Antibody mutations against dynein light chain Tctex-type 1

The target is dynein light chain Tctex-type 1 from Clupeocephala: MTGMEDYQNGNEGSFNSEEAETVVKECIENVVGGDDYSQSQVNKWTASIVERCLTQLVKQGKPYKYMVTCAVMQKTGAGLHTANSCYWDTAMDGSCTVRWENRTMYCVVSVFAVTVA

The starting antibody Fv, heavy chain (HC) and light chain (LC), each numbered sequentially: VH: QVQLQQSGPEDVKPGASVKISCKASGYSSSSSWITWNWVKQSPGKGLEWLAHIPPFEFTDYNPSLKSRATLTVDKSSSTVYLELRSLTSEDSSVYYCARTEYFDDGEVDTYWGQGTTVTVSS VL: DIVMTQTPSSLPVSLGDQASISCRSSQSLLDDDGINLLEWYLQKPGQSPKLLIYKASNRASGVPDRFSGSGSGTDFTLKISRVEAEDLGIYYCFQLRDLPLTFGAGTKLELK

Predicted starting complex, target first:
């Protein structure tokens, strides 16, 4: 990417969580879309979701470092639990958590964007 | 301890809708996560699981509800709602809410509301 | 759907007797971590259900040690070592392994 035009098109404000959520939802669908939960596949799925999310977020050319976590769990009566917490610059840094499900599993993806400039 | 208070009894006609509330009050230890469940009790059939709300406000429903139910949560008031639509006489039952608290040490506690009687009569 | 079969449907006892209630599931209740996702409930007359046992063998808070749960996979048992009057009511097993979650039909513990 040329730095001049990407920089000018990049919004220097706060993290755009709606944009990131759209990217993440697409990544999840592309990896696990219509599949039922499979214990033998879940590790590959989580790794693939994280890799795709990072690739697509970095392509946006914004001045962030990213951390992405992904949890995939079979639907049971206990459900799925994760937690996160951040100590950072709330004006410039941001996060979003995307929840996705199908008939047999839950998927929760968290994105953390830390400004580098 | 946690106490669950449900809304009062409902007498309705076939085809109507009802919305049952379940409000949590009292102090609970710091659980790692919670789930909410709704359970139906009909004479002669025992207990039937209807739906739950795991963390992140996912919702899962028993297919027996045939898409006639909606769960909602009001976090500010610690209240869960079950809406049932297109009621028939088969829906006449006592409806319970239950709240399960999960702890990091593996302990599980479940609290139940007092039940809400729904009567559907022509 | 996982079918839960409880036996017996009615269990007449005298106070002080040992009672044993069986619950069988149509599929294994073990989760990926080897935990049995099976609970036992007691519903006393006129009351809401109360959790007795979780994860097949763990007593819930405040439950007397005369209650014990055992079994794994598809076969589970609830035992009461010495039945007291406050133990009378209907016992349900409940599986949390697969949606929809399902109860057994219940076992009524009653005086002879």
């Amino acid at each position: 990417m040329t730095g001049m035009e990407d920089y000018q098109n990049g919004n220097e404000g706060s993290f755009n969580s709606e944009e990131a959520e759209t990217v993440v939802k697409e990544c999840i669908e592309n990896v696990v879309g219509g599949d039922d939960y499979s214990q033998s596949q879940v590790n590959k799925w989580t790794a693939s979701i994280v890799e795709r999310c990072l690739t697509q977020l970095v392509k946006q050319g914004k001045p962030y470092k990213y951390m992405v976590t992904c949890a995939v769990m079979q639907k049971t009566g206990a459900g799925l639990h994760t937690a996160n917490s951040c100590y950072w610059d709330t004006a410039m840094d941001g996060s979003c958590t995307v929840r996705w499900e199908n008939r047999t599993m839950y998927c929760v993806v968290s994105v953390f964007a830390v400004t580098v400039a | 301890q946690v106490q669950l208070q449900q809304s009062g009894p409902e007498d309705v006609k076939p085809g109507a809708s009802v919305k049952i509330s379940c409000k949590a009050s009292g102090y609970s230890s710091s659980s790692s996560w919670i789930t909410w469940n709704w359970v139906k009790q009909s004479p002669g059939k025992g207990l039937e699981w209807l739906a739950h709300i795991p963390p992140f406000e996912f919702t899962d429903y028993n297919p027996s509800l045939k898409s006639r139910a909606t769960l909602t949560v009001d976090k500010s008031s610690s209240t869960v709602y079950l809406e049932l639509r297109s009621l028939t006489s088969e829906d006449s039952s006592v409806y319970y809410c239950a709240r399960t608290e999960y702890f990091d040490d593996g302990e599980v506690d479940t609290y139940w509301g007092q039940g809400t009687t729904v009567t559907v009569s022509s | 759907d996982i079918v839960m079969t409880q036996t017996p449907s009615s269990l007449p006892v005298s106070l002080g007797d040992q009672a044993s209630i069986s619950c069988r599931s149509s599929q294994s209740l073990l989760d990926d971590d080897g935990i049995n996702l099976l609970e036992w409930y007691l519903q006393k007359p006129g009351q809401s259900p109360k959790l007795l046992i979780y994860k097949a063998s763990n007593r819930a808070s405040g439950v007397p040690d005369r209650f014990s749960g055992s079994g794994s996979g598809t076969d589970f048992t609830l035992k009461i070592s010495r039945v007291e009057a406050e133990d009378l009511g209907i016992y349900y097993c409940f599986q949390l392994r697969d949606l929809p979650l399902t109860f057994g039909a219940g076992t009524k513990l009653e005086l002879k």

All structures and outcomes here are computed rather than measured, with each effect judged by comparing the scores of predicted interfaces.

Q: What does HC P54F do to the starting design?

A: The modelled interaction stays about as strong. In CDR-H2, HC Pro54 rests against target Tyr106. Phenylalanine keeps that contact and also reaches the target loop at Gly77, Ala78 and Gly79. Elsewhere, LC Asp32 gains packing on target Tyr37, while HC Phe56 loses it on target Thr82. The site seems to have room for a ring without rewarding it, and the starting design remains the running best.

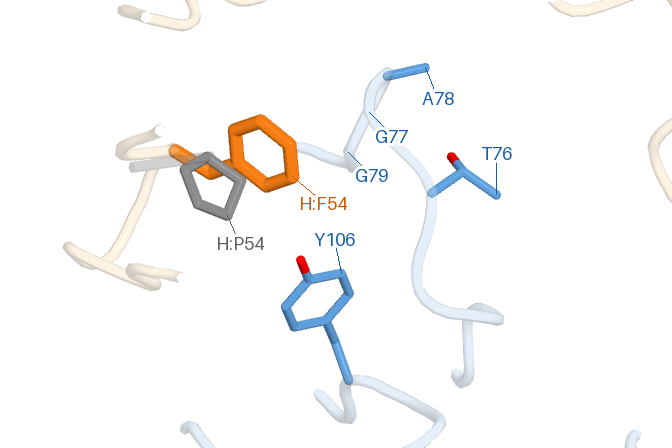
HC P54F beside target Gly77, Ala78, Gly79 and Tyr106, with the old side chain gray, the new one orange and target residues blue. In every panel, a dashed line is a polar contact in that particular model; the text follows the consensus of the predictions, so the two can differ.

Q: How do HC S32R, F56Y and Y102D fare together?

A: This mutant is far inferior by the score and is set aside. In the running best, HC Ser32 makes a backbone hydrogen bond to target His81, HC Phe56 lies against target Thr82, Thr97, Arg99 and Val108, and HC Tyr102 covers target Ala78. The mutant has no reliable placement on the target. Adding two charges and a hydroxyl could disturb the fit in several ways, so no single mutation can be blamed.

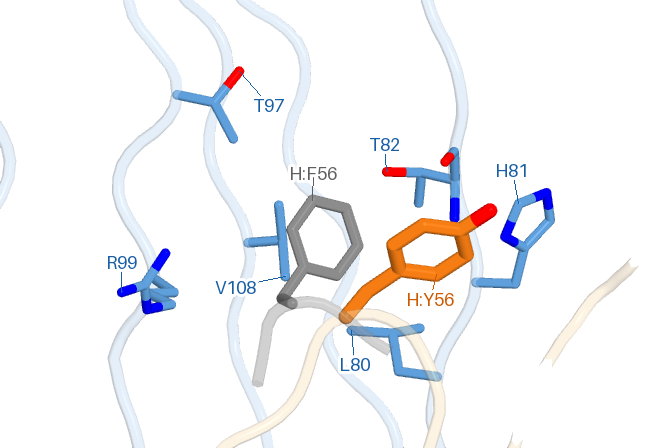
HC F56Y, overlaid on the earlier pose, near target Thr82, Thr97, Arg99 and Val108.

Q: What comes of HC P55L with LC L96N and L101F?

A: The modelled interaction gets much weaker, and none is kept. HC Pro55 normally meets target Leu80, while LC Leu96 and LC Leu101 in CDR-L3 press on target Gly77, the former also through a hydrogen bond between backbones. The mutant's pose is uncertain. Glycine allows a very close approach, which a polar amide or bulky ring might spoil, though removing the proline could also loosen CDR-H2.

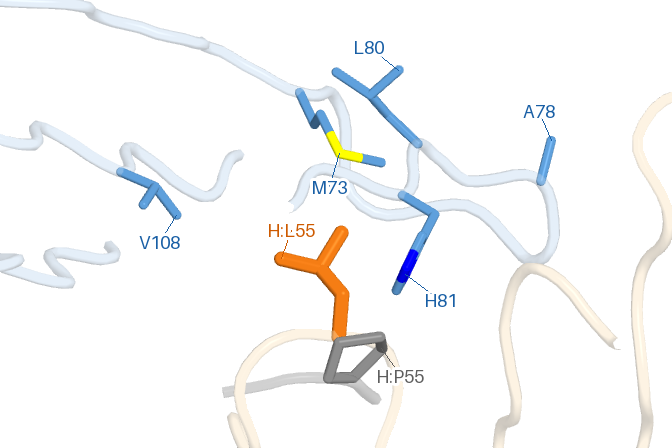
HC P55L near target Ala78, Leu80 and His81.

Q: What happens with HC T35Q?

A: The score marks it far inferior, so threonine stays. HC Thr35 in CDR-H1 only grazes target Gly77 and Ala78, and with glutamine the complex cannot be placed confidently. Such faint contacts do not explain the loss, although a longer side chain may crowd the target loop or the antibody itself.

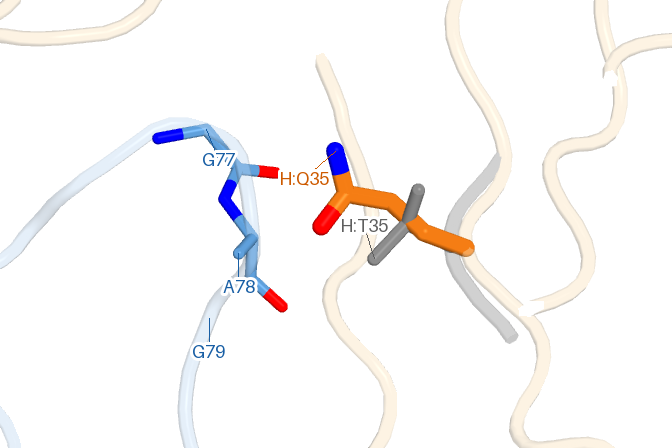
HC T35Q, overlaid on the earlier pose, beside target Gly77, Ala78 and Gly79.

Q: What about HC F56Y on its own?

A: The modelled interaction is much weaker, and the running best is unchanged. HC Phe56 packs against target Thr82, Thr97, Arg99 and Val108, and its backbone hydrogen bonds to target Arg99. Tyrosine adds only a hydroxyl, yet no dependable pose emerges. With the rest of the antibody as it stands, the ring may be unable to bring that group to a polar partner.

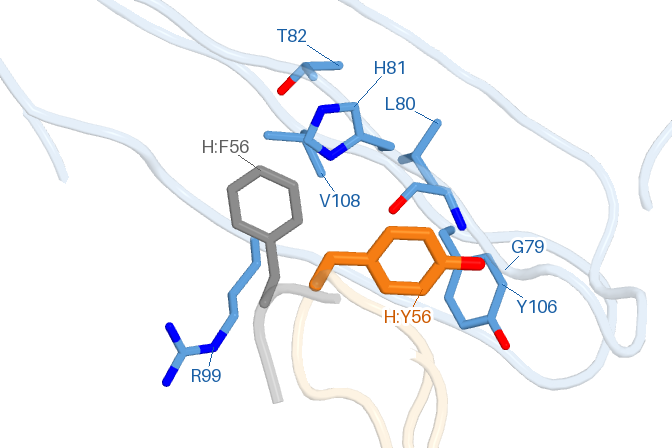
HC F56Y, overlaid on the earlier pose, near target Leu80, Thr82, Arg99 and Val108.

Q: How does LC L99V compare?

A: It is far inferior by the score and is dropped. LC Leu99 lies along target Lys75, whose hydrocarbon stem can suit a nonpolar neighbour. Valine is shorter and branches nearer the backbone, so it may fall short or reshape CDR-L3. The mutant's pose is too uncertain to tell.

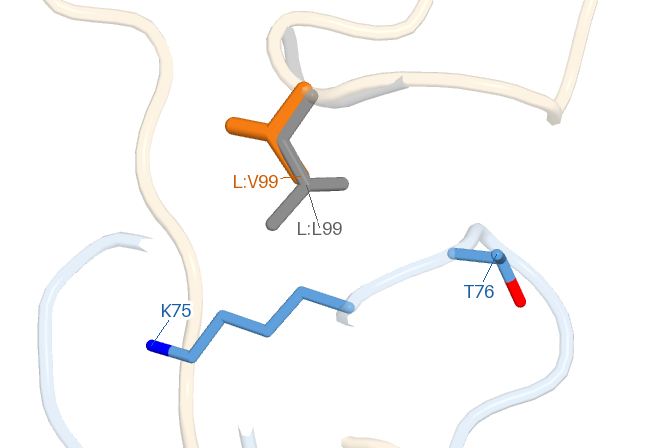
LC L99V, overlaid on the earlier pose, beside target Lys75 and Thr76.

Q: What is the effect of HC T35N, P54Y and P55F?

A: Together they make the modelled interaction much weaker, so all are discarded. The original residues brush target Gly77 and Ala78, rest on target Tyr106 and meet target Leu80, respectively. The mutant lacks a trustworthy pose. One ring at HC 54 is tolerated in P54F, but swapping both prolines for rings may distort the loop, and HC 35 has already proved sensitive to an amide.

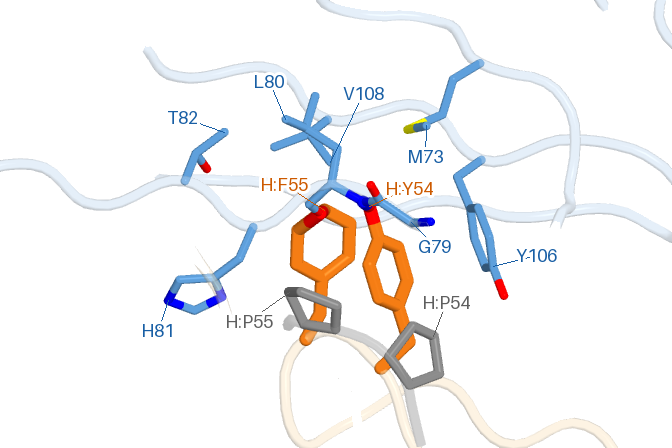
HC P54Y and P55F near target Gly79, Leu80, His81 and Tyr106.

Q: Where does LC R97K leave the design?

A: The mutant is inferior by the score, and arginine is retained. LC Arg97 hydrogen bonds to target Gln74, whereas lysine only skims target Lys75 and Thr76. HC Phe56 also loses its packing on target Thr82. Since the charge is unchanged, the reach and hydrogen bonding geometry of arginine probably matter here.

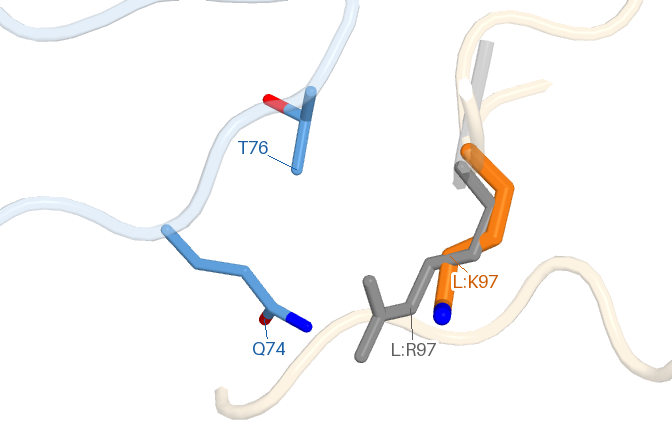
LC R97K beside target Gln74 and Thr76.

Q: What does LC D32E do?

A: The modelled interaction gets stronger, and this mutant becomes the running best. In CDR-L1, LC Asp32 hydrogen bonds to target Tyr37 and sits against target Gln39. Glutamate keeps both contacts and adds packing on that tyrosine, while HC Phe56 picks up target His81. The extra methylene plausibly supplies surface for the ring while the carboxylate still accepts its hydrogen bond.

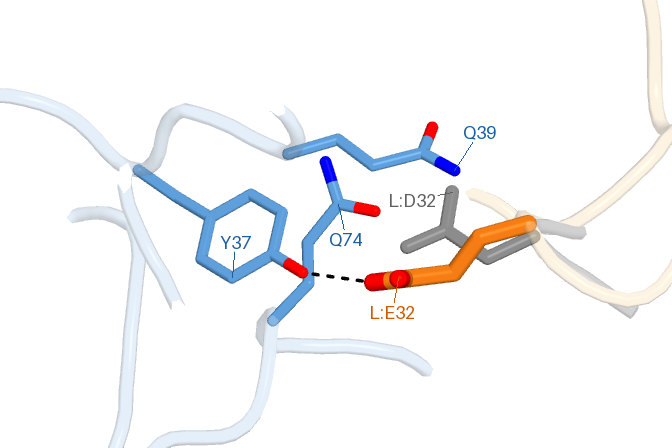
LC D32E near target Tyr37, Gln39 and Gln74.

Q: How do HC F58N, LC L99Y and LC L101A perform?

A: By the score they are far inferior to the running best, and they go no further. HC Phe58 spans target Arg99, Trp100, Glu101, Tyr106 and Val108 on the strands, while the two LC leucines contact target Lys75 and Gly77. No convincing pose remains. A small amide is unlikely to replace so broad a ring contact, but either LC mutation could contribute too.

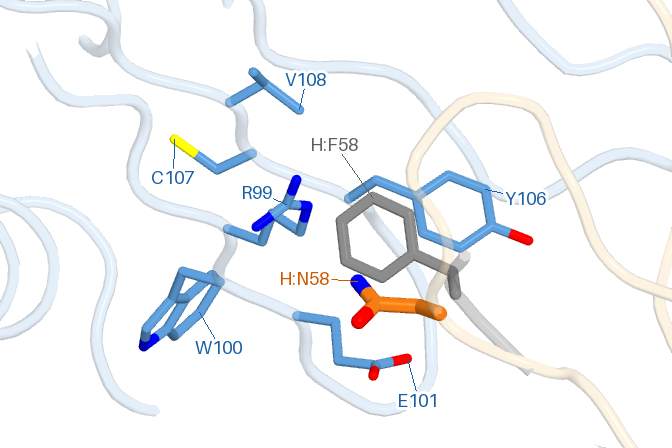
HC F58N, overlaid on the earlier pose, near target Arg99, Trp100, Glu101, Tyr106 and Val108.

Q: What follows from HC W33F with LC E32D and L96A?

A: A much weaker modelled interaction results, and the running best stands. HC Trp33 hydrogen bonds to the backbone of target Ala78 and packs on target His81, and phenylalanine lacks its ring NH. Alanine at LC 96 offers less surface to target Gly77. The pose becomes unreliable. LC E32D merely restores the starting residue at target Tyr37, so the other two mutations are likelier causes, though neither is isolated.

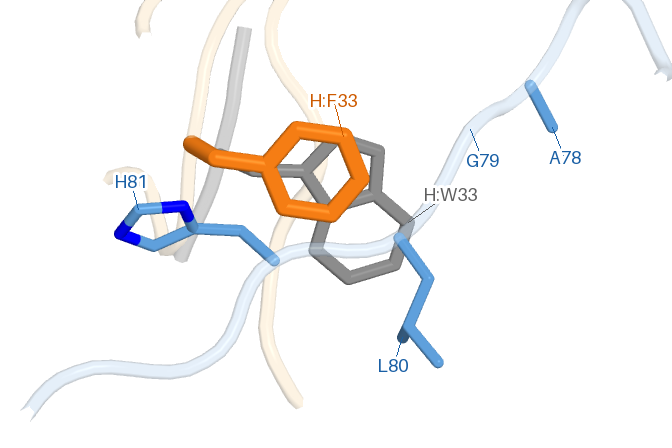
HC W33F, overlaid on the earlier pose, beside target Ala78, Gly79, Leu80 and His81.

Q: And LC E32T?

A: This mutant scores as far inferior, so glutamate is kept. LC Glu32 engages target Tyr37 and Gln39, but threonine leaves the complex without a clear arrangement. Both aspartate and glutamate hydrogen bond to that tyrosine, which suggests that a short, neutral hydroxyl is a poor substitute for a carboxylate here.

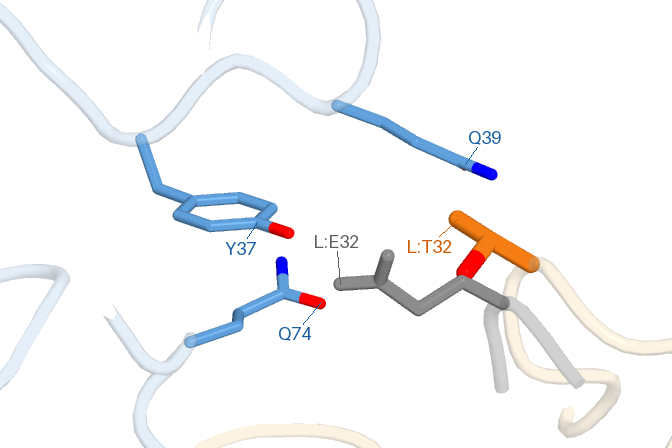
LC E32T, overlaid on the earlier pose, near target Tyr37, Gln39 and Gln74.

Q: What does HC D60M change?

A: The modelled interaction weakens greatly, and the mutation is not adopted. HC Asp60 forms a salt bridge with target Lys75 and both packs on and hydrogen bonds to target Tyr106, though it sits near the like charge of target Glu101. The methionine mutant cannot be positioned with confidence. Losing the polar bonds apparently costs more than relieving the repulsion saves.

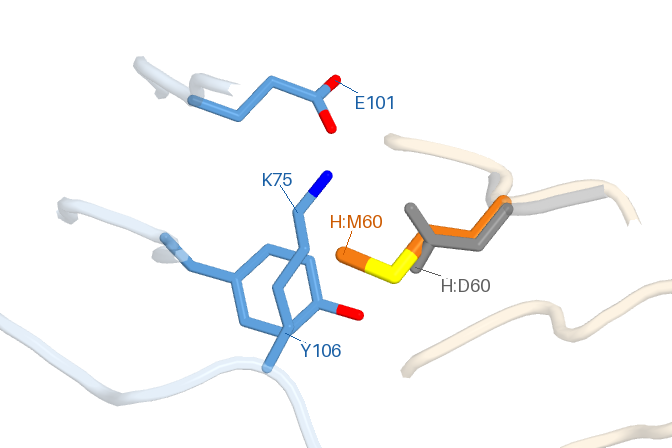
HC D60M, overlaid on the earlier pose, near target Lys75, Glu101 and Tyr106.

Q: How about HC F56I with LC L96P and L101S?

A: The combination is far inferior by the score and is left behind. In the running best, HC Phe56 contacts target His81, Thr97 and Val108, and both LC leucines meet target Gly77. The mutant's placement is doubtful. Isoleucine lacks a flat ring, proline constrains the backbone and serine gives up nonpolar surface, but these effects cannot be separated.

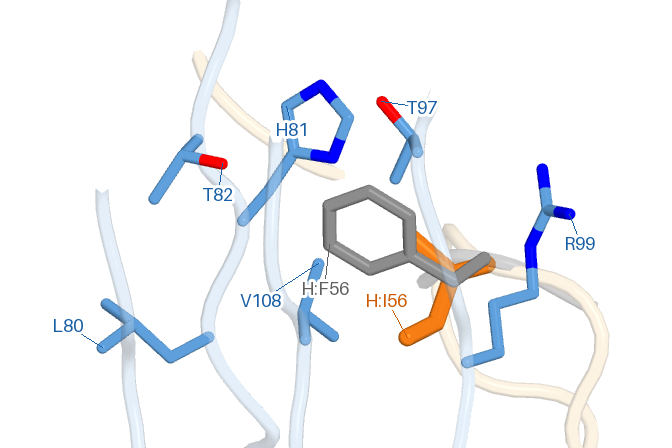
HC F56I, overlaid on the earlier pose, near target His81, Thr97 and Val108.

Q: What happens when HC P54I, F56Y and T59K are combined?

A: They strengthen the modelled interaction, and all three join LC Glu32 in the running best. HC Ile54 keeps proline's contact with target Tyr106 and adds target Gly79. HC Tyr56 still packs on target Thr97 and Val108 and now hydrogen bonds to target Thr82 and, through its backbone, to target Arg99. Both it and HC Pro55 lose contact with target His81. HC Lys59, like threonine before it, hardly reaches target Glu101.

F56Y alone is far inferior in the starting design, so its effect appears to depend on context. Perhaps replacing HC Pro54 lets the loop position the hydroxyl, but no single mutation can take the credit.

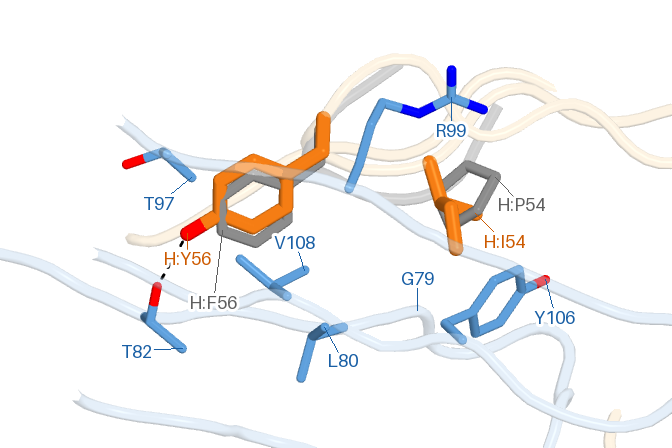
HC P54I and F56Y near target Gly79, Thr82, Thr97, Arg99, Tyr106 and Val108.

Q: What is the result of HC Y56S?

A: The modelled interaction gets weaker, so tyrosine stays. Serine keeps the backbone hydrogen bond to target Arg99 and packs on that residue, but loses the bond to target Thr82 and the packing on target Thr97 and Val108. HC Pro55 regains target His81, while HC Ser32 loses its backbone bond to it. In this setting, the ring seems useful both for covering the strands and for carrying a hydroxyl far enough.

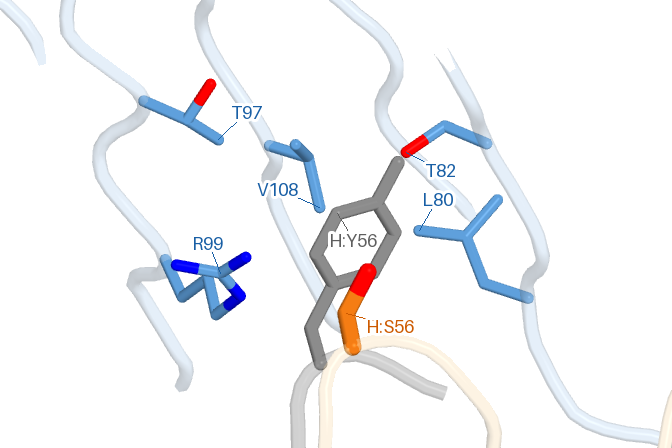
HC Y56S near target Thr82, Thr97, Arg99 and Val108.

The best design overall carries LC D32E and HC P54I, F56Y and T59K. It has a confidently predicted interface and is far superior to the start by the score.

Its sequence: VH: QVQLQQSGPEDVKPGASVKISCKASGYSSSSSWITWNWVKQSPGKGLEWLAHIIPYEFKDYNPSLKSRATLTVDKSSSTVYLELRSLTSEDSSVYYCARTEYFDDGEVDTYWGQGTTVTVSS VL: DIVMTQTPSSLPVSLGDQASISCRSSQSLLDEDGINLLEWYLQKPGQSPKLLIYKASNRASGVPDRFSGSGSGTDFTLKISRVEAEDLGIYYCFQLRDLPLTFGAGTKLELK

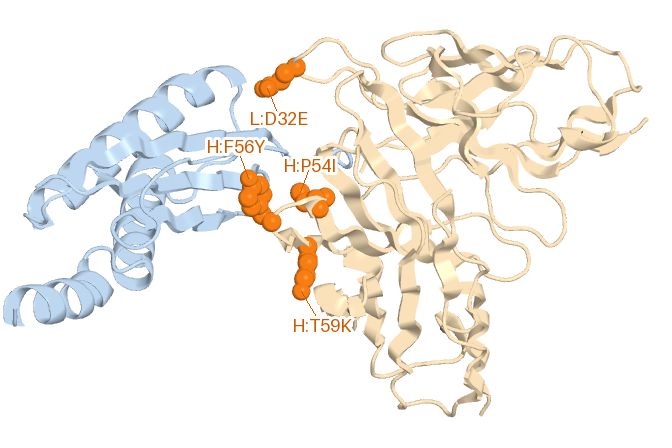
The whole final complex, with the target pale blue, the antibody pale orange and the side chains that differ from the start as orange spheres.

So what does this target want from a binder? On its strands, the predictions favor aromatic cover from CDR-H2: HC Phe58 across target Arg99 to Glu101, Tyr106 and Val108, and a ring at HC 56 over target Thr97 and Val108. Tyrosine there reaches target Thr82, but is favored only in the design that also has HC Ile54, HC Lys59 and LC Glu32.

Around the target loop from Lys75 to His81, the predictions favor keeping a close fit, with leucines at LC 96, 99 and 101, tryptophan at HC 33, proline at HC 55 and a small threonine at HC 35. Of these, only LC 99 and HC 35 are tested singly. The preferred polar partners are HC Asp60 for target Lys75 and Tyr106, LC Arg97 for target Gln74, and LC Glu32 for target Tyr37 and Gln39.

The predictions argue against removing either of those carboxylates, lengthening HC 35 or shrinking HC 56. They also warn against assuming that a similar side chain will do, since lysine at LC 97 and valine at LC 99 both weaken the modelled interaction.